Biochemist: What surface does this 66-residue minibinder cover on its target, a DUF3168 domain-containing protein from Rhodococcus?

Target: MNITQATAKVVATLEGSGLRVQGWAERKVVPPVAIVVPAQPFLDSEGDTTFEHPFVLHYLVQLVAGRGTGDTVQRALEDDITAAVLALTDVGMSVDDVQYPLIGTEDDSPTIGAQIEASVTINLKEDV

Starting binder: SRDEMKKEFFKELYEFFREGYLFQNGIDTPESEIIDAFENVMKELLKGHEEDKKLFELFIEELKNQ

A model of the two together, with the target as the first chain:
Amino acid sequence: MNITQATAKVVATLEGSGLRVQGWAERKVVPPVAIVVPAQPFLDSEGDTTFEHPFVLHYLVQLVAGRGTGDTVQRALEDDITAAVLALTDVGMSVDDVQYPLIGTEDDSPTIGAQIEASVTINLKEDV
Amino acid sequence: SRDEMKKEFFKELYEFFREGYLFQNGIDTPESEIIDAFENVMKELLKGHEEDKKLFELFIEELKNQ
Repeated sequence: MNITQATAKVVATLEGSGLRVQGWAERKVVPPVAIVVPAQPFLDSEGDTTFEHPFVLHYLVQLVAGRGTGDTVQRALEDDITAAVLALTDVGMSVDDVQYPLIGTEDDSPTIGAQIEASVTINLKEDV
Repeated sequence: SRDEMKKEFFKELYEFFREGYLFQNGIDTPESEIIDAFENVMKELLKGHEEDKKLFELFIEELKNQ
């Protein structure tokens, strides 16, 4: 599995949990939404040799809640966090951290979100 | 070849790193800054792996000359 395939798997896993995924640089991001970006740091190696052992890719999954205030929006976001974490772990990815609530502002309006740090192990060994 | 596989992986790593770097630092971040940051990270990762480090140096010089 290469990096492009790993990213596609993260996106597909999140979509399978019921989340809508958008690119972070899209002209208009429409909440409720998940955004998948590479983390910083983005890469670890699981051994003393870089290409003889698995690599670990690190992702940030940014969850942005839909508009509104109060308990309904908060509960929907909490359900989305739970679904995302379970879906990622069910396909063998690691969930390394969850930050919630993340309070921000978009055009002078408050926003609530969450951030999931996930990691995917990949191998570069050829089958042939 | 194995060297071509590793070069393709370096390219994929750069593009992955670049996306994360732009997210953190802004879409208008100069490409030279991204390349320098990537080089620093990869040199540390490849420490003690001289054959792979030499291959990376060829990749990064090619990248800098684009």

Structural biologist: A largely hydrophobic one. The binder's helix 1 runs from target Phe51 and Leu124, past Ile3 and Phe42, to Pro38 and Trp24. Helix 2 meets the target around Phe42 and Leu43, and the following loop and helix 3 reach Thr50. All the structures and binding effects here are computed, not measured, and may be mistaken.

Biochemist: With the starting binder as the reference, what do Phe16→Val and Phe17→Leu do?

Structural biologist: They bring a large predicted loss. Binder Phe16 sits among target Ile3, Pro38, Phe42, Leu57 and Tyr59, while its neighbour Phe17 leans on Phe42. Smaller side chains probably leave this patch underfilled, though the variant cannot be placed reliably.

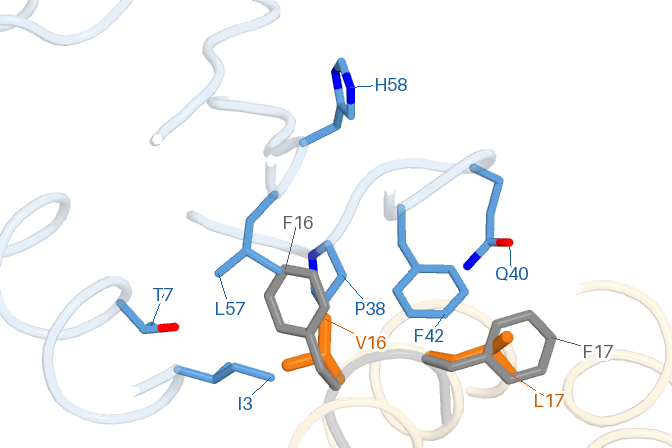
Phe16→Val and Phe17→Leu overlaid on the reference pose, with old side chains gray, new ones orange, and target residues including Ile3, Pro38 and Phe42 blue. Dashes in these pictures mark polar contacts in a single prediction; the text goes by what most predictions agree on, which may be fewer bonds.

Biochemist: Further along helix 1, what about Gly20→Ser, Leu22→Arg and Phe23→Val?

Structural biologist: The modelled interface deteriorates sharply. Binder Leu22 and Phe23 both rest against target Trp24, and Phe23 also reaches Val37 and Gln62. A charge and a shorter side chain may uncover the tryptophan, while serine could crowd the spot where glycine grazes target Pro38 and Gln40.

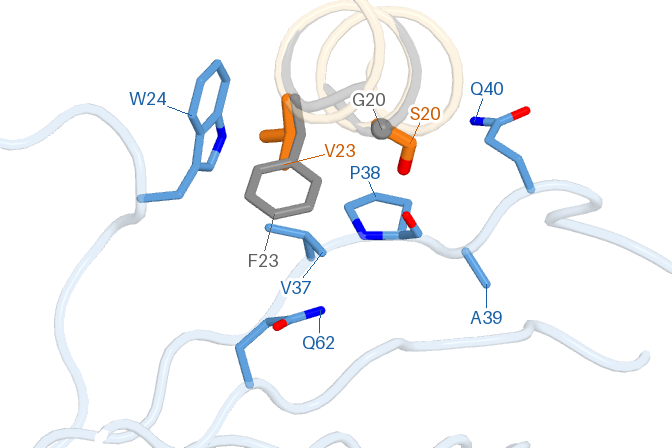
Phe23→Val and Gly20→Ser on the reference pose, near target Trp24, Val37 and Pro38.

Biochemist: And Phe9→Ile with Leu46→Trp?

Structural biologist: That pair underperforms badly in silico. Binder Phe9 nestles among target Ile3, Phe51, Phe55, Ile122 and Leu124, a cluster that plausibly suits a ring. Leu46, on helix 2, only brushes target Thr50. With no dependable pose for the variant, either replacement could be responsible.

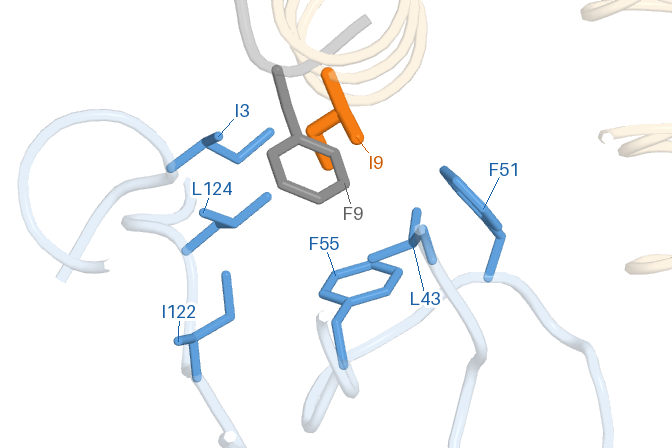
Phe9→Ile among target Ile3, Phe51, Phe55 and Leu124.

Biochemist: How does the round with Glu12→Phe, Phe16→Met and Leu45→Ile go?

Structural biologist: It is expected to hurt considerably. Binder Glu12 hydrogen-bonds to the backbone of target Ile3, which a phenylalanine side chain cannot do, and methionine lacks Phe16's flat ring. Binder Leu45 touches target Leu43, but its replacement cannot be judged separately.

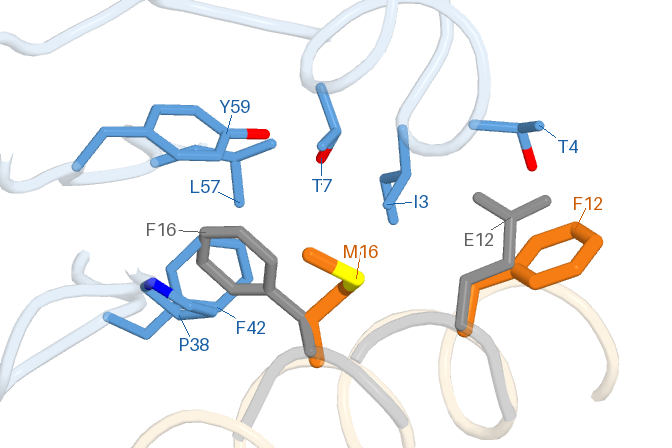
Phe16→Met and Glu12→Phe beside target Ile3, Thr4 and Phe42.

Biochemist: What happens with Arg2→Glu and Gln24→Arg, at opposite ends of helix 1?

Structural biologist: A predicted gain, and this variant becomes the reference. Binder Gln24 hardly reaches target Gln40 and Leu60, whereas the longer arginine lies against Gln40 and hydrogen-bonds to the backbone of Pro38. Binder position 2 trades a salt bridge with target Glu52 for one with Lys125, though it now puts a like charge near Glu52. The new hydrogen bond is an attractive explanation, but the replacements come together.

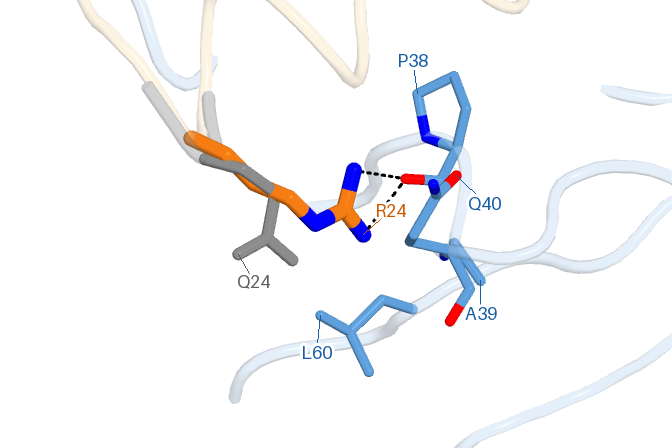
Gln24→Arg with target Pro38, Ala39, Gln40 and Leu60.

Biochemist: From there, what of Glu12→Leu, Phe16→Tyr and Arg24→Lys?

Structural biologist: The predicted loss is large. Leucine cannot make Glu12's side-chain hydrogen bond, tyrosine brings a hydroxyl into a mostly nonpolar site, and lysine may not reproduce arginine's bond to target Pro38. These are inferences, since no trustworthy pose emerges.

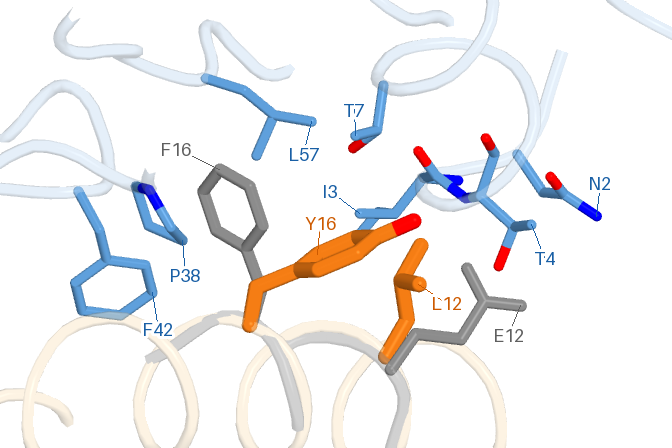
Phe16→Tyr and Glu12→Leu on the reference pose, near target Asn2, Ile3 and Phe42.

Biochemist: Suppose Glu12 stays, with just Phe16→Leu and Arg24→Lys?

Structural biologist: This also falls far below the reference in silico. Hydrophobicity and charge are conserved, so shape may matter: the ring beside target Phe42, the guanidinium group beside target Pro38, or both.

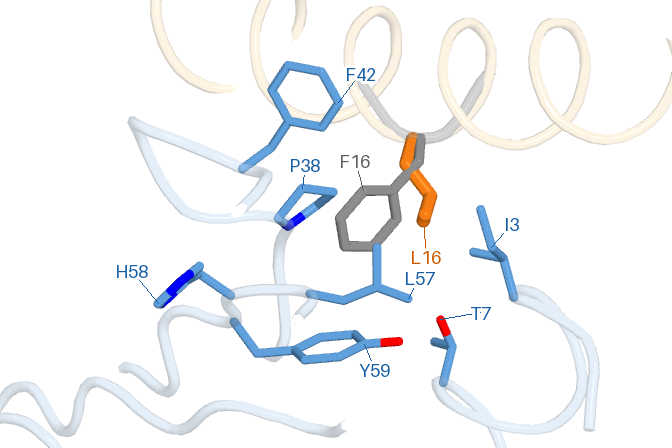
Phe16→Leu on the reference pose, amid target Pro38, Phe42, Leu57 and Tyr59.

Biochemist: What comes of Lys6→Trp, Gly20→Leu and Leu45→Phe?

Structural biologist: A severe deterioration of the modelled interface. In the reference, binder Lys6 lies on target Phe51, Gly20 skims Pro38, and Leu45 now meets Thr49. Each replacement adds bulk, which could keep the helices from seating.

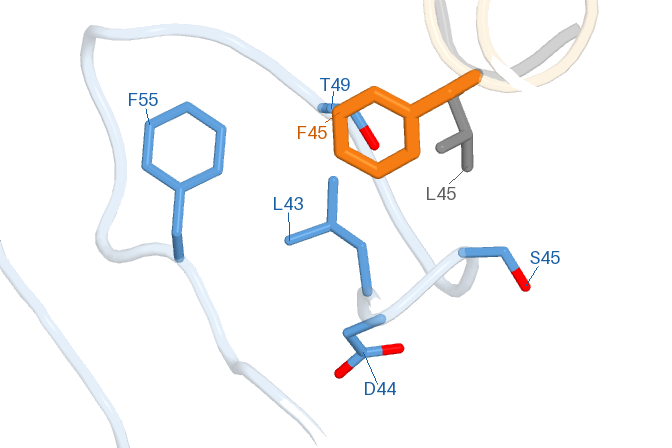
Leu45→Phe on the reference pose, by target Leu43, Thr49 and Phe55.

Biochemist: And Glu2→Lys together with Phe9→Leu?

Structural biologist: They are expected to hurt a great deal. Lysine cannot keep Glu2's salt bridge to target Lys125, and leucine removes the ring beside target Phe51 and Phe55. The starting binder accommodates a positive residue at position 2, so I suspect position 9 more.

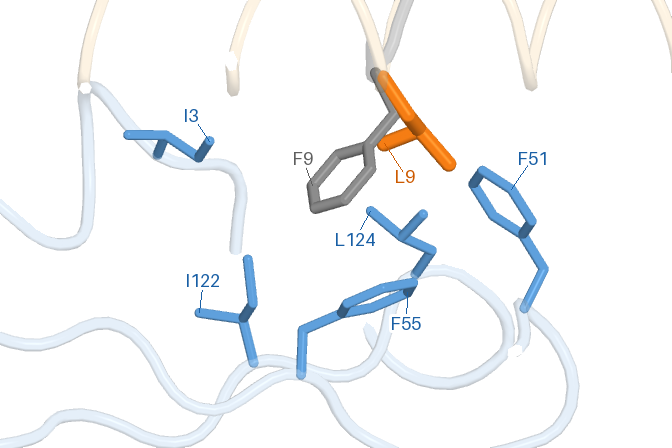
Phe9→Leu on the reference pose, facing target Ile3, Phe51 and Phe55.

Biochemist: How do Phe17→Ile, Phe23→Gln and Leu45→Phe fare?

Structural biologist: They underperform heavily in silico. The binder gives up the rings that meet target Phe42 and Trp24, and adds one near Thr49. Lost packing and new crowding are both plausible, but there is no reliable pose to distinguish them.

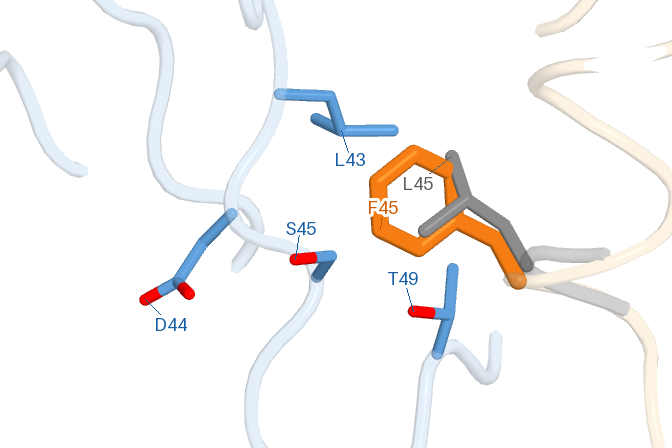
Leu45→Phe on the reference pose, alongside target Leu43, Asp44, Ser45 and Thr49.

Biochemist: What about Lys6→Leu, Val41→Arg and Leu45→Ile?

Structural biologist: Another large predicted loss. Val41, on the binder's helix 2, touches target Phe42, where a long, positive side chain may fit poorly. The other replacements alter residues contacting target Phe51 and Thr49, so the cause stays open.

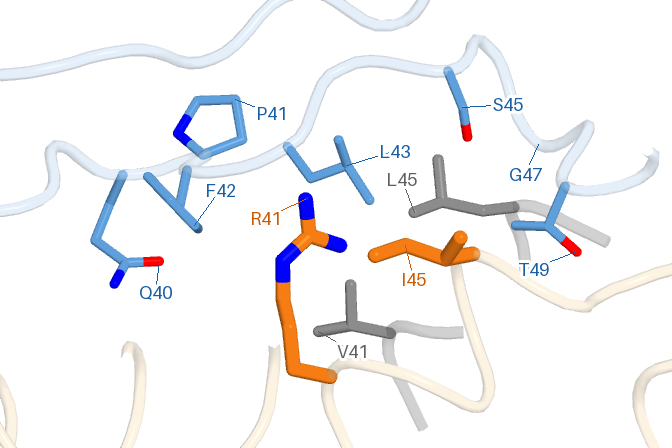
Leu45→Ile and Val41→Arg near target Gln40, Phe42 and Leu43.

Biochemist: What does a round of Leu13→Ala, Glu19→Gln and Lys64→Arg give?

Structural biologist: The modelled interface improves, and all three enter the reference. Binder Leu13 contacts target Ile3 and Leu43, while alanine only grazes Ile3 and Phe42. Gln19 keeps glutamate's hydrogen bond to target Trp24 and its packing on Trp24 and Pro38. Position 64, on helix 3, has no lasting contact either way.

Elsewhere, binder Phe9 and Met42 pick up target Leu43, and Leu45 picks up Asp44, while Phe9 loses Ile122 and binder His49 stops packing against Asp48. Alanine may let its neighbours settle differently, but the direct contacts do not explain the gain.

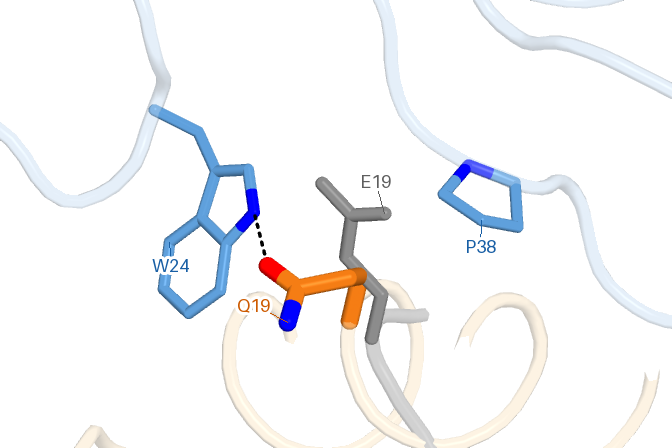
Glu19→Gln with target Trp24 and Pro38.

Biochemist: Then Phe9→Trp, Ala13→Gly and Phe16→Trp?

Structural biologist: Predicted binding drops steeply. Both phenylalanines occupy hydrophobic sites flanking target Ile3, where tryptophan may be too large. Glycine between them could also destabilize helix 1.

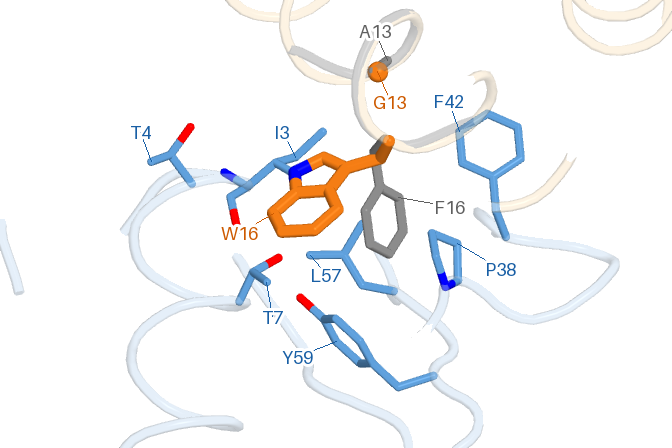
Phe16→Trp and Ala13→Gly on the reference pose, near target Ile3, Phe42 and Tyr59.

Biochemist: And Phe9→Trp with Arg24→Gln and Leu45→Gln?

Structural biologist: That combination is expected to hurt severely. Besides enlarging the ring at position 9, it removes the arginine that now hydrogen-bonds to both target Pro38 and Gln40. It also puts a polar group where binder Leu45 lies against target Leu43, Asp44 and Thr49. Any of these could contribute.

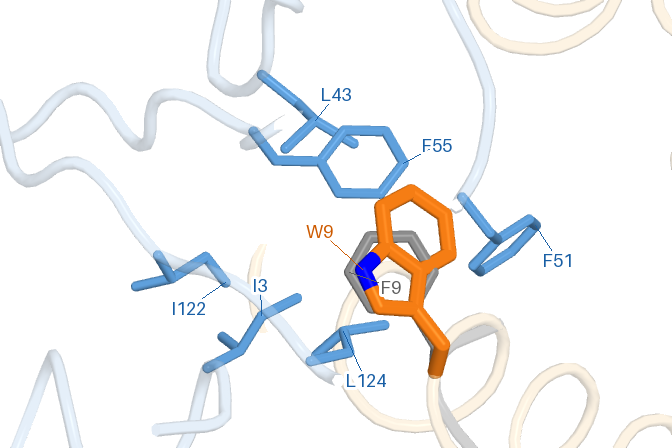
Phe9→Trp on the reference pose, among target Leu43, Phe51, Phe55 and Leu124.

Biochemist: Within helix 2, what follows from Ile34→Val, Val41→Asp and Leu45→Ile?

Structural biologist: The variant outperforms the reference in silico and takes its place. Binder position 41 exchanges packing on target Phe42 for a hydrogen bond to Gln40, whose amide suits a carboxylate partner. Ile45 keeps target Leu43 but gives up Asp44 and Thr49, including a backbone hydrogen bond to the latter. Position 34 has no persistent target contact before or after.

Meanwhile, binder Met42 gains target Phe42, Leu46 gains Thr50, and His49 hydrogen-bonds to the backbone of Asp48. Leu45→Ile also appears in two losing rounds, so a combination's fate says little about any one member.

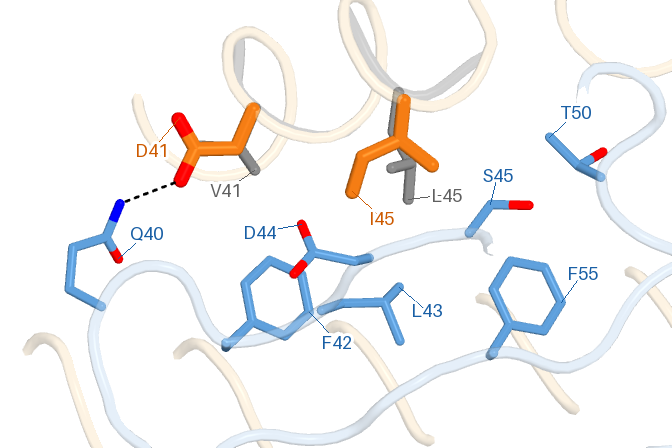
Leu45→Ile and Val41→Asp beside target Gln40, Phe42 and Leu43.

Biochemist: What do Lys6→Glu, Asp41→Lys and Met42→Gly do to that?

Structural biologist: The modelled interface deteriorates greatly, so the reference stands. Lysine cannot accept a hydrogen bond from target Gln40 as aspartate can. Glycine removes the side chain covering target Phe42 and Leu43 and may loosen helix 2, while glutamate may lie less well on target Phe51.

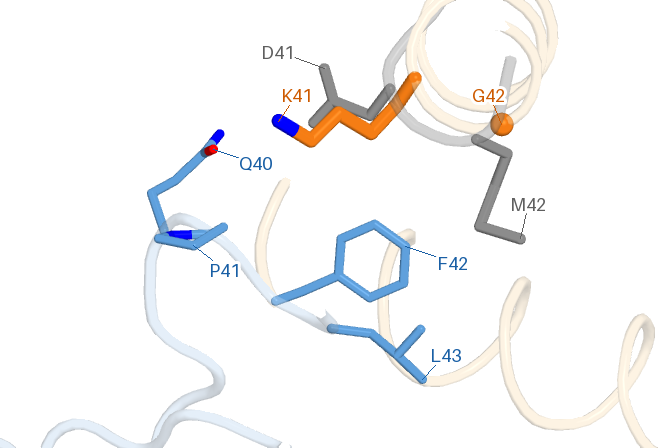
Asp41→Lys and Met42→Gly with target Gln40, Pro41, Phe42 and Leu43.

Biochemist: Which design comes out best overall?

Structural biologist: The one carrying Arg2→Glu, Leu13→Ala, Glu19→Gln, Gln24→Arg, Ile34→Val, Val41→Asp, Leu45→Ile and Lys64→Arg. It far outperforms the start in silico, with a confidently modelled interface.

Its sequence: SEDEMKKEFFKEAYEFFRQGYLFRNGIDTPESEVIDAFENDMKEILKGHEEDKKLFELFIEELRNQ

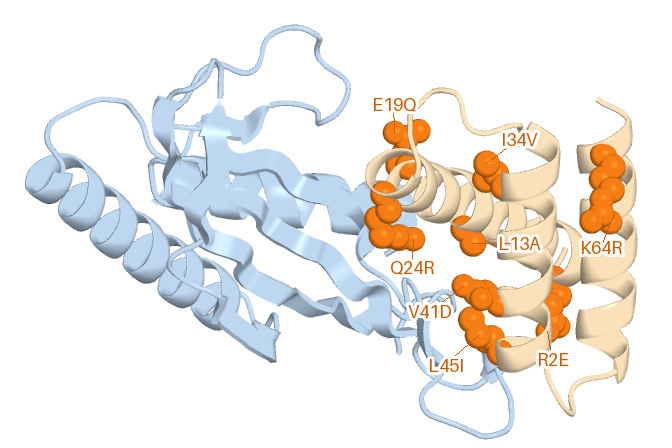
The whole final complex, with the target pale blue, the binder pale orange, and side chains that differ from the start as orange spheres.

Biochemist: So what does this target want from a binder?

Structural biologist: The predictions favor an aromatic face on helix 1: Phe9 against target Phe51 and Phe55, Phe16 and Phe17 around Phe42, and Phe23, with Leu22, on Trp24. On helix 2, they favor hydrophobic Met42 and Ile45 over target Leu43.

Around that core, they favor hydrogen-bonding side chains: binder Glu12 to target Ile3 and Thr4, Gln19 to Trp24, Arg24 to Pro38 and Gln40, and Asp41 to Gln40. Alanine suffices at binder position 13. Glu2 is less certain, since it ends up near target Glu52 without its bridge to Lys125.

They disfavor combinations that replace those phenylalanines, even with other aromatics, or that enlarge Gly20, put a positive charge at 41, or introduce glycine at 13 or 42. Every round changes several residues, so each single-position preference remains an inference.